An antibody Fv against the helical face of a bacterial Hpt domain

The surface covered by the binder is almost entirely helical, with a patch of hydrophobic side chains bordered by polar and charged ones. It belongs to an Hpt domain-containing protein from Bacteroidota. The binder is an antibody Fv, with heavy chain (HC) and light chain (LC) residues numbered sequentially along each chain shown. Residues without a chain label are the target's. All structures and binding outcomes here are computed predictions, not measurements.

Target sequence: MIVDLSYLRENTGNDPDVLRELAGIFISQVQELNQSMQESLKLRDWDQLARQAHKAKTTVAIMGLHGLAQKLKQLELDILSGKDEDLYAECVSAFLQTSQQAIDELHKLIPDLSLKNT

Starting design: VH: EVQLVESGAEVKKPGASVKVSCKASGYTFTDHFIHWVRQAPGQRLEWMGWINPKSGTAKYSQKFQDRVTITRDTSASTAYMELSSLRSEDTAIYYCAREPGLFSSSFPSLGYSYLDYWGQGTLVTVSS VL: QSALTQPASVSGSPGQSITISCTGTSSDIDRGDSVSWFQQHPGKAPKLMLYDVSKRASGVSSRFSGSKSGNTASLTISGLQAEDEADYYCSSSLGVGPAVFGGGTKLTVL

In the starting model, HC CDR2 lies against Val18 and Leu22 and hydrogen bonds to Glu21, while HC CDR3 reaches Ile25, Phe26, Gln29, Glu32 and Lys55. The LC meets Tyr7, Leu8, His54 and Ile62. Each mutant is built on, and compared with, the best design so far, called the reference.

Mutating LC Leu94 to Val, in CDR3, is likely neutral for binding. Both residues rest against Tyr7 and hydrogen bond to it through their backbone, an interaction that a shorter side chain can preserve. A few HC CDR3 contacts lapse without evident cost, and the starting design remains the reference.

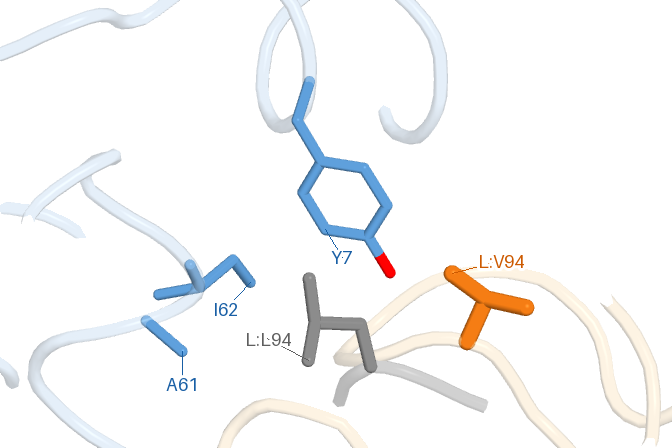
LC Leu94 to Val beside target Tyr7, Ala61 and Ile62, with the old side chain gray, the new one orange and target residues blue. Here and below, any dashes link polar atoms that lie close in one sampled model; the text counts only contacts that most of the models share.

With HC Leu102 to Gln and HC Pro108 to Val, both in CDR3, the model estimates that binding improves. HC Gln102 keeps the leucine's contact with Lys55 and adds a backbone hydrogen bond to it, while HC Val108 retains the proline's backbone bond to Gln29. HC Phe103 also settles against Gln29, Glu32 and Lys55. Glutamine may suit this polar edge better than leucine, though the pair alone cannot assign credit. Both mutations enter the reference.

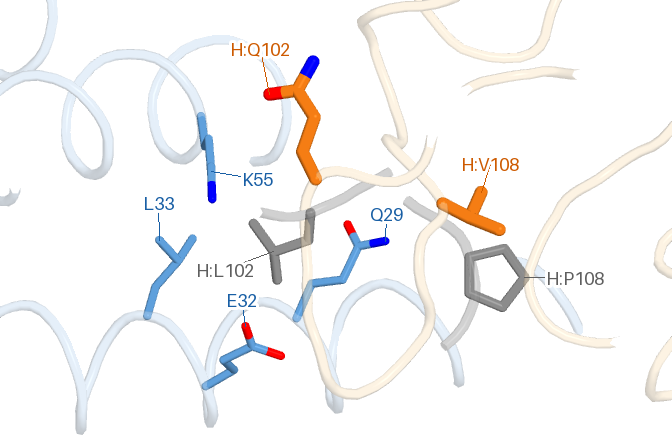
HC Leu102 to Gln and HC Pro108 to Val, with target Gln29, Glu32, Leu33 and Lys55.

For the reversion of HC Val108 to Pro, the predicted verdict is neutral. The proline loses the bond to Gln29 and only grazes Lys55, and the contacts of HC Phe103 with Lys55 and HC Ser105 with Glu32 disappear. Since HC Gln102 without the valine does about as well, the glutamine probably supplies most of the preceding gain. The reference keeps HC Val108.

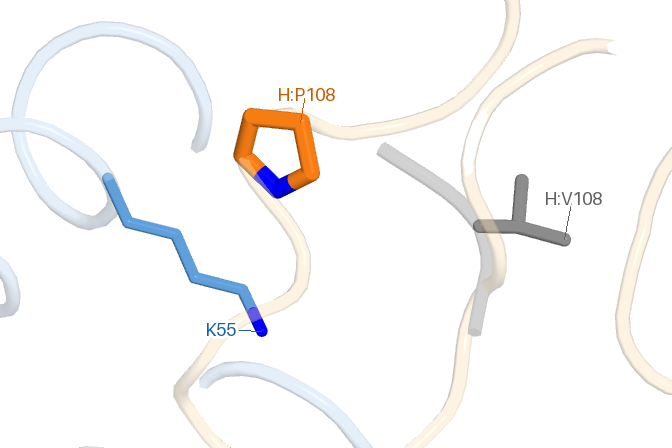
HC Val108 to Pro near target Lys55, with the old binder laid onto the new pose.

The mutant combining HC Ser104 to Asn and HC Gly111 to His looks, in prediction, like a large step backward. In the reference, HC Ser104 hydrogen bonds to Glu32 through both backbone and side chain, and HC Gly111 lies just within reach of Thr58 and Ile62. The mutant cannot be placed reliably, so its contacts are unknown. A disturbed bond to Glu32 or a ring crowded against the helix could be responsible, and neither mutation is kept.

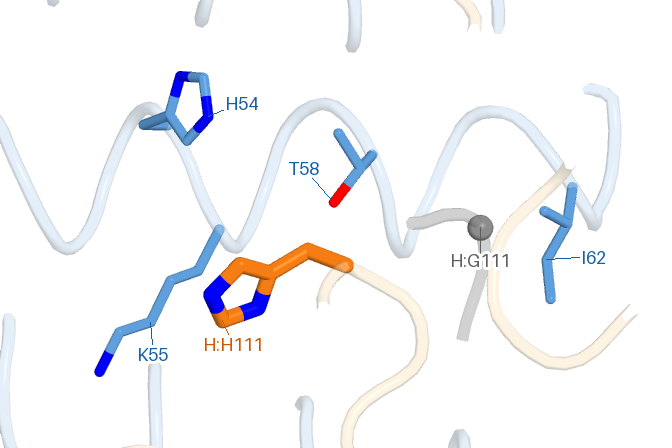
HC Gly111 to His near target His54, Lys55, Thr58 and Ile62, with the mutant laid onto the earlier design's pose.

By the model's reckoning, HC Gly111 to Glu gives a weaker binder than the reference. Again no dependable pose emerges, but here the loss follows from this position alone. A long, charged side chain plausibly finds too little room, and too little water, beside Thr58 and Ile62. The glycine stays.

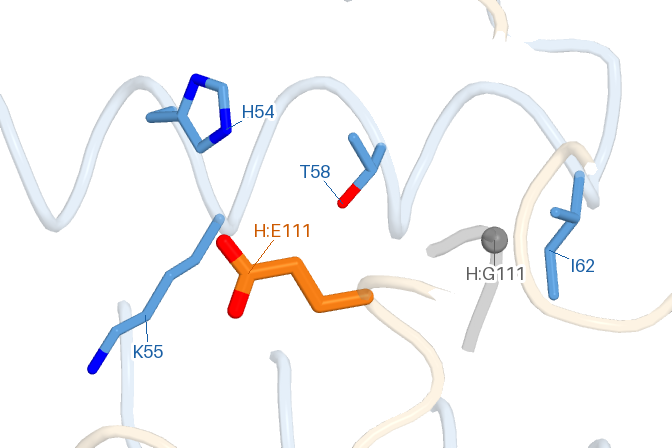
HC Gly111 to Glu near target His54, Lys55, Thr58 and Ile62, with the mutant laid onto the earlier design's pose.

Together, HC Lys59 to Ser and HC Gly111 to Ala are likely beneficial for binding. In CDR2, the lysine's hydrogen bond to the Asn11 backbone gives way to a serine contact with Val18. The alanine methyl meets Thr58 and Thr59, and LC Leu94 also reaches Thr58. LC Asp52 loses its bond to His54, while LC Asp33 moves against that histidine and near the like charge of Glu76. These mixed changes do not show which mutation helps, and both are carried forward.

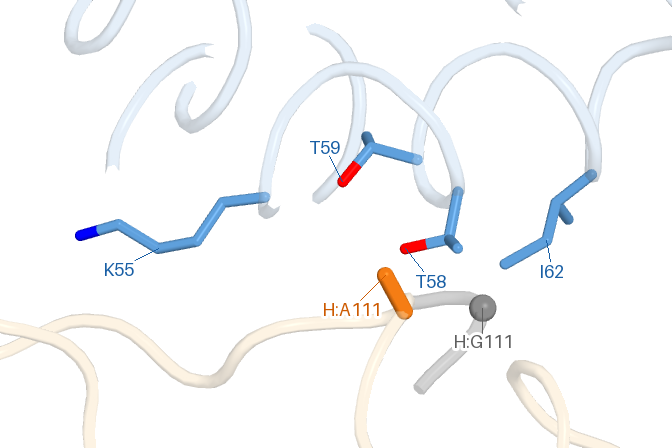
HC Gly111 to Ala, with target Lys55, Thr58, Thr59 and Ile62.

For HC Leu110 to Tyr, the model estimates diminished binding. The leucine sits against Ile25 and Phe26, with its backbone bonded to Gln29. The tyrosine gives up these interactions and lies against Gln29 and Lys55 instead, and HC Ser104 loses a bond to Glu32. The larger, hydroxyl-bearing ring apparently does not fit the leucine's hydrophobic site, so the reference is unchanged.

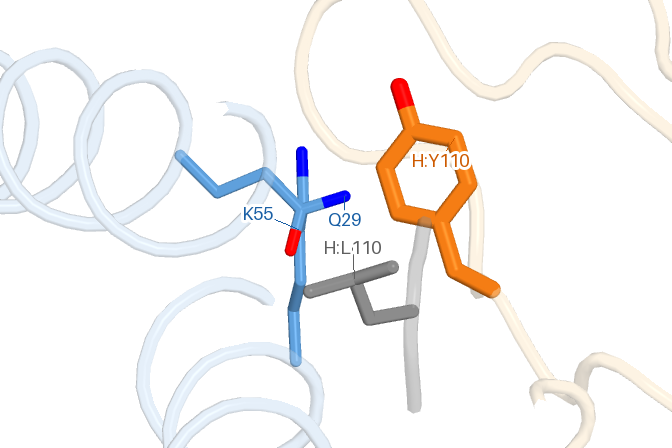
HC Leu110 to Tyr near target Gln29 and Lys55, with the old binder laid onto the new pose.

Turning to HC Phe107 to Leu with HC Leu110 to Gln, the computed verdict is strongly unfavorable. HC Phe107 rests on Ser28, whereas its replacement only brushes Lys55, and HC Gln110 finds no lasting partner. A polar amide is a poor substitute for leucine against Ile25 and Phe26, although the lost phenylalanine may share the blame. The pair is discarded.

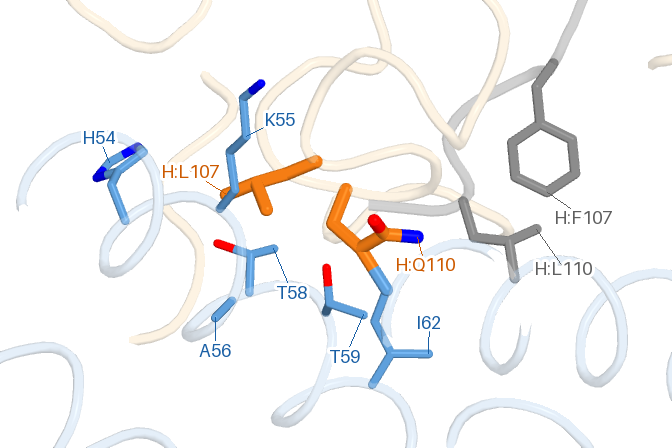
HC Leu110 to Gln and HC Phe107 to Leu near target His54, Lys55, Thr58 and Ile62, with the old binder laid onto the new pose.

The mutant with HC Gln102 to Arg and LC Asp52 to Asn looks like a major setback in the model. In the current reference, these residues only lightly touch Lys55 and His54, respectively. The arginine ends up skimming Gln29, the asparagine makes no consistent contact, and HC Ser104 loses a bond to Glu32. Both mutations make the binder more positive near Lys55 and His54, which may be unfavorable, but their effects cannot be separated. Neither is retained.

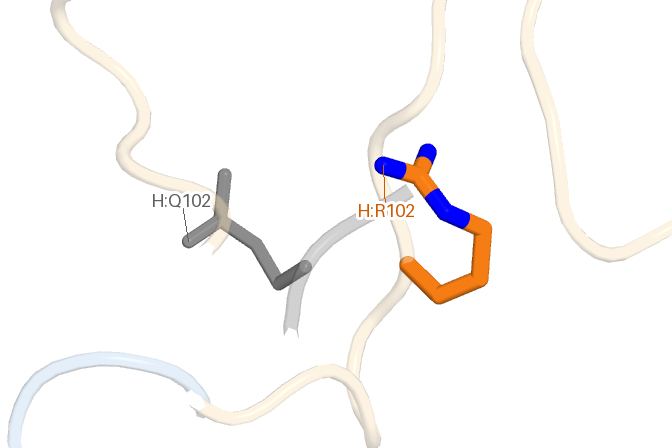
HC Gln102 to Arg, with the old binder laid onto the new pose and no target residue close enough to draw.

With HC Phe33 to Tyr and HC Gln102 to Tyr, the Fv is predicted to be a far weaker binder than the reference. HC Phe33, in CDR1, normally lies against Ile25. An added hydroxyl might be hard to bury there, or a ring at HC position 102 might disturb CDR3 near Lys55. No reliable pose is available to decide between these explanations, and the reference stands.

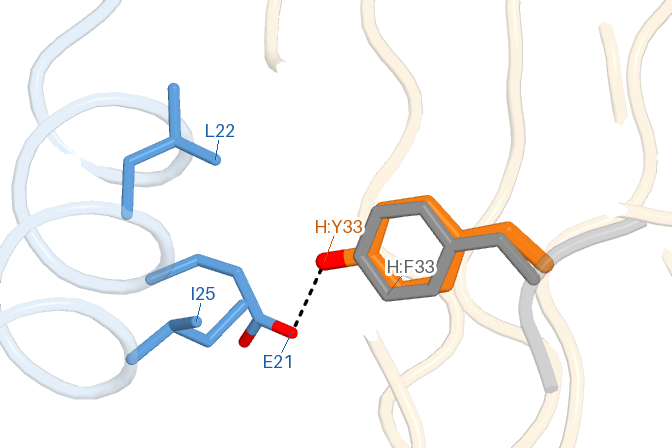
HC Phe33 to Tyr, with target Glu21, Leu22 and Ile25.

Combining HC Ser59 to Lys with HC Ser113 to Ala is likely detrimental to binding. The lysine regains its bond to the Asn11 backbone in place of the serine's contact with Val18, while HC position 113 has no regular target contact in either form. LC Asp52 bonds to His54 again, but LC Leu94 leaves Thr58. The lysine is the more obvious suspect, although the alanine could alter the loop's shape. Both serines stay.

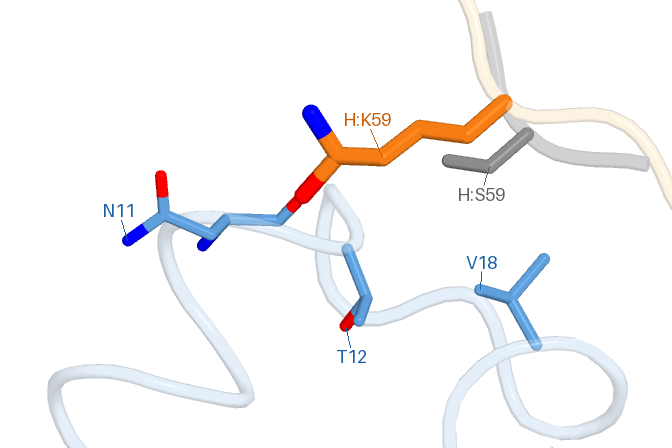
HC Ser59 to Lys, with target Asn11, Thr12 and Val18.

For LC Leu94 to Glu with LC Gly97 to Gln, the model estimates a sharp drop in binding and offers no trustworthy pose. The leucine had contacted Thr58 and bonded to Tyr7 through its backbone, and the glycine had lain near Tyr7 and Asn11. Placing a charge by this largely nonpolar patch, or losing glycine's flexibility, could explain the result. Neither mutation is adopted.

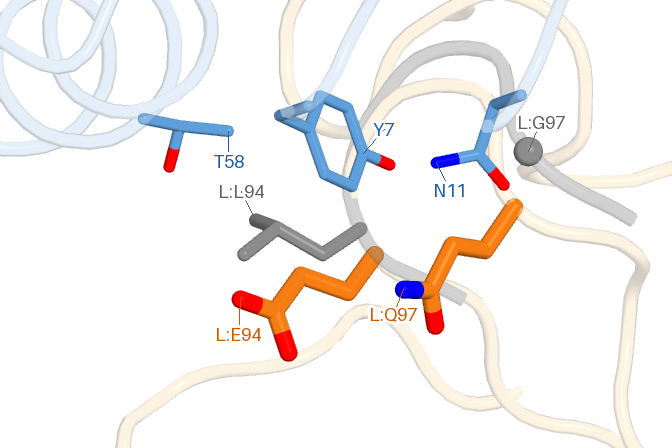
LC Leu94 to Glu and LC Gly97 to Gln, with target Tyr7, Asn11 and Thr58.

For HC Ser59 to His, the predicted verdict is neutral. The histidine keeps the Val18 contact, reaches Thr12 and bonds to the Asn11 backbone, while contacts around His54 are reshuffled. The position evidently accepts a larger residue, but the added interactions bring no clear advantage, and serine remains.

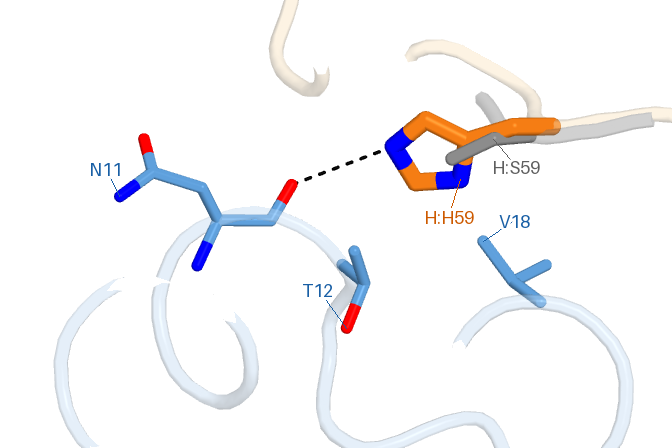
HC Ser59 to His, with target Asn11, Thr12 and Val18.

The reversion of HC Ala111 to Gly looks like an improvement in the model. Removing the methyl sacrifices packing against Thr58 and Thr59, yet HC Phe103 recovers Lys55 and HC Ser105 regains a backbone bond to Glu32. Glycine probably lets CDR3 seat itself better. This mutant becomes the reference. Because it differs from the earlier HC Gln102 and Val108 design only at HC position 59, it also points to that serine as the useful half of the serine and alanine pair.

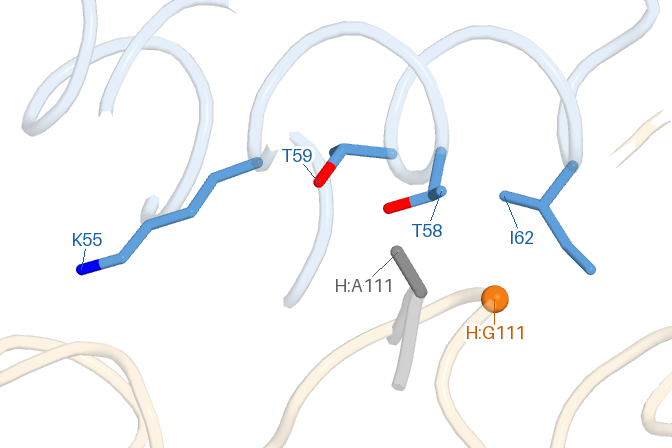
HC Ala111 to Gly, with target Lys55, Thr58, Thr59 and Ile62.

By the model's reckoning, HC Gly111 to Val makes a weaker binder than the reference. Valine packs against Thr58, Thr59 and Ile62, but HC Gln102 loses its backbone bond to Lys55, and HC Phe103 leaves Gln29 and Glu32. As with alanine, local packing seems to come at the expense of the rest of the loop. Glycine is retained.

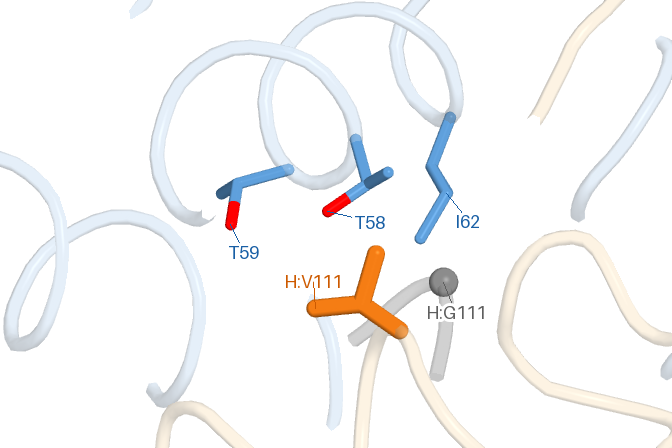
HC Gly111 to Val, with target Thr58, Thr59 and Ile62.

Mutating LC Gly95 to Leu is likely beneficial for binding. Where the glycine only approaches Ile62, the leucine nestles among Tyr7, Leu8, Leu22 and Ile62. Its neighbor LC Val96 gives up Leu22, and LC Asp33 leaves His54. This hydrophobic patch appears to have room for a branched aliphatic side chain, and the mutation is kept.

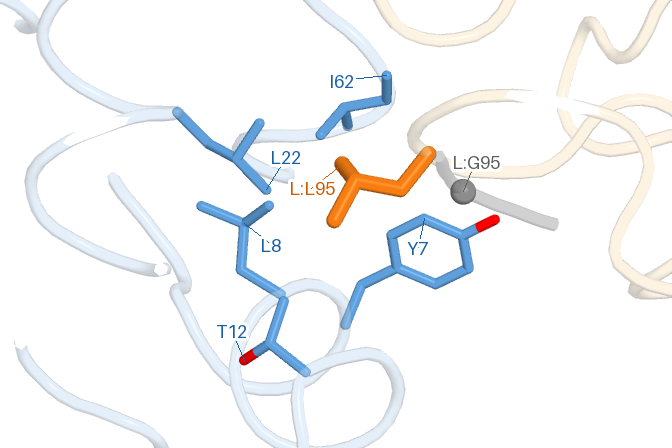
LC Gly95 to Leu, with target Tyr7, Leu8, Thr12, Leu22 and Ile62.

This mutant is the best design overall, carrying HC Lys59 to Ser, HC Leu102 to Gln, HC Pro108 to Val and LC Gly95 to Leu. It is predicted to bind far better than the starting design, although confidence in the modelled interface is only moderate.

Final design: VH: EVQLVESGAEVKKPGASVKVSCKASGYTFTDHFIHWVRQAPGQRLEWMGWINPKSGTASYSQKFQDRVTITRDTSASTAYMELSSLRSEDTAIYYCAREPGQFSSSFVSLGYSYLDYWGQGTLVTVSS VL: QSALTQPASVSGSPGQSITISCTGTSSDIDRGDSVSWFQQHPGKAPKLMLYDVSKRASGVSSRFSGSKSGNTASLTISGLQAEDEADYYCSSSLLVGPAVFGGGTKLTVL

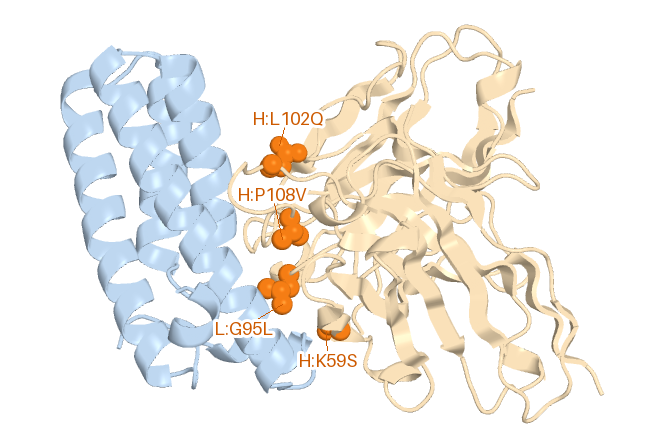
The final complex, with the target pale blue, the binder pale orange and side chains that differ from the start as orange spheres.

The predictions favor a binder that covers the target's hydrophobic patches with well-fitted nonpolar side chains: LC Leu95 among Tyr7, Leu8, Leu22 and Ile62, HC Leu110 against Ile25 and Phe26, HC Phe33 on Ile25, and HC Trp50 over Val18 and Leu22. Around these, small polar residues supply hydrogen bonds, from HC Asn52, Ser55 and Thr57 to Glu21, and from HC Ser104, Ser105 and Ser106 to Glu32 and Gln29. LC Asp52 pairs with His54, and HC Phe103 lies across Gln29, Glu32, Leu33 and Lys55. Glutamine is favored at HC position 102, and serine or histidine rather than lysine at HC position 59. The clearest things to avoid, on these predictions, are a side chain at HC position 111, even one that adds contacts, and a bulky or polar replacement for HC Leu110. Added positive charge near His54 and Lys55, and polar substitutions in LC CDR3, also look unfavorable, though the evidence for these comes only from paired mutations.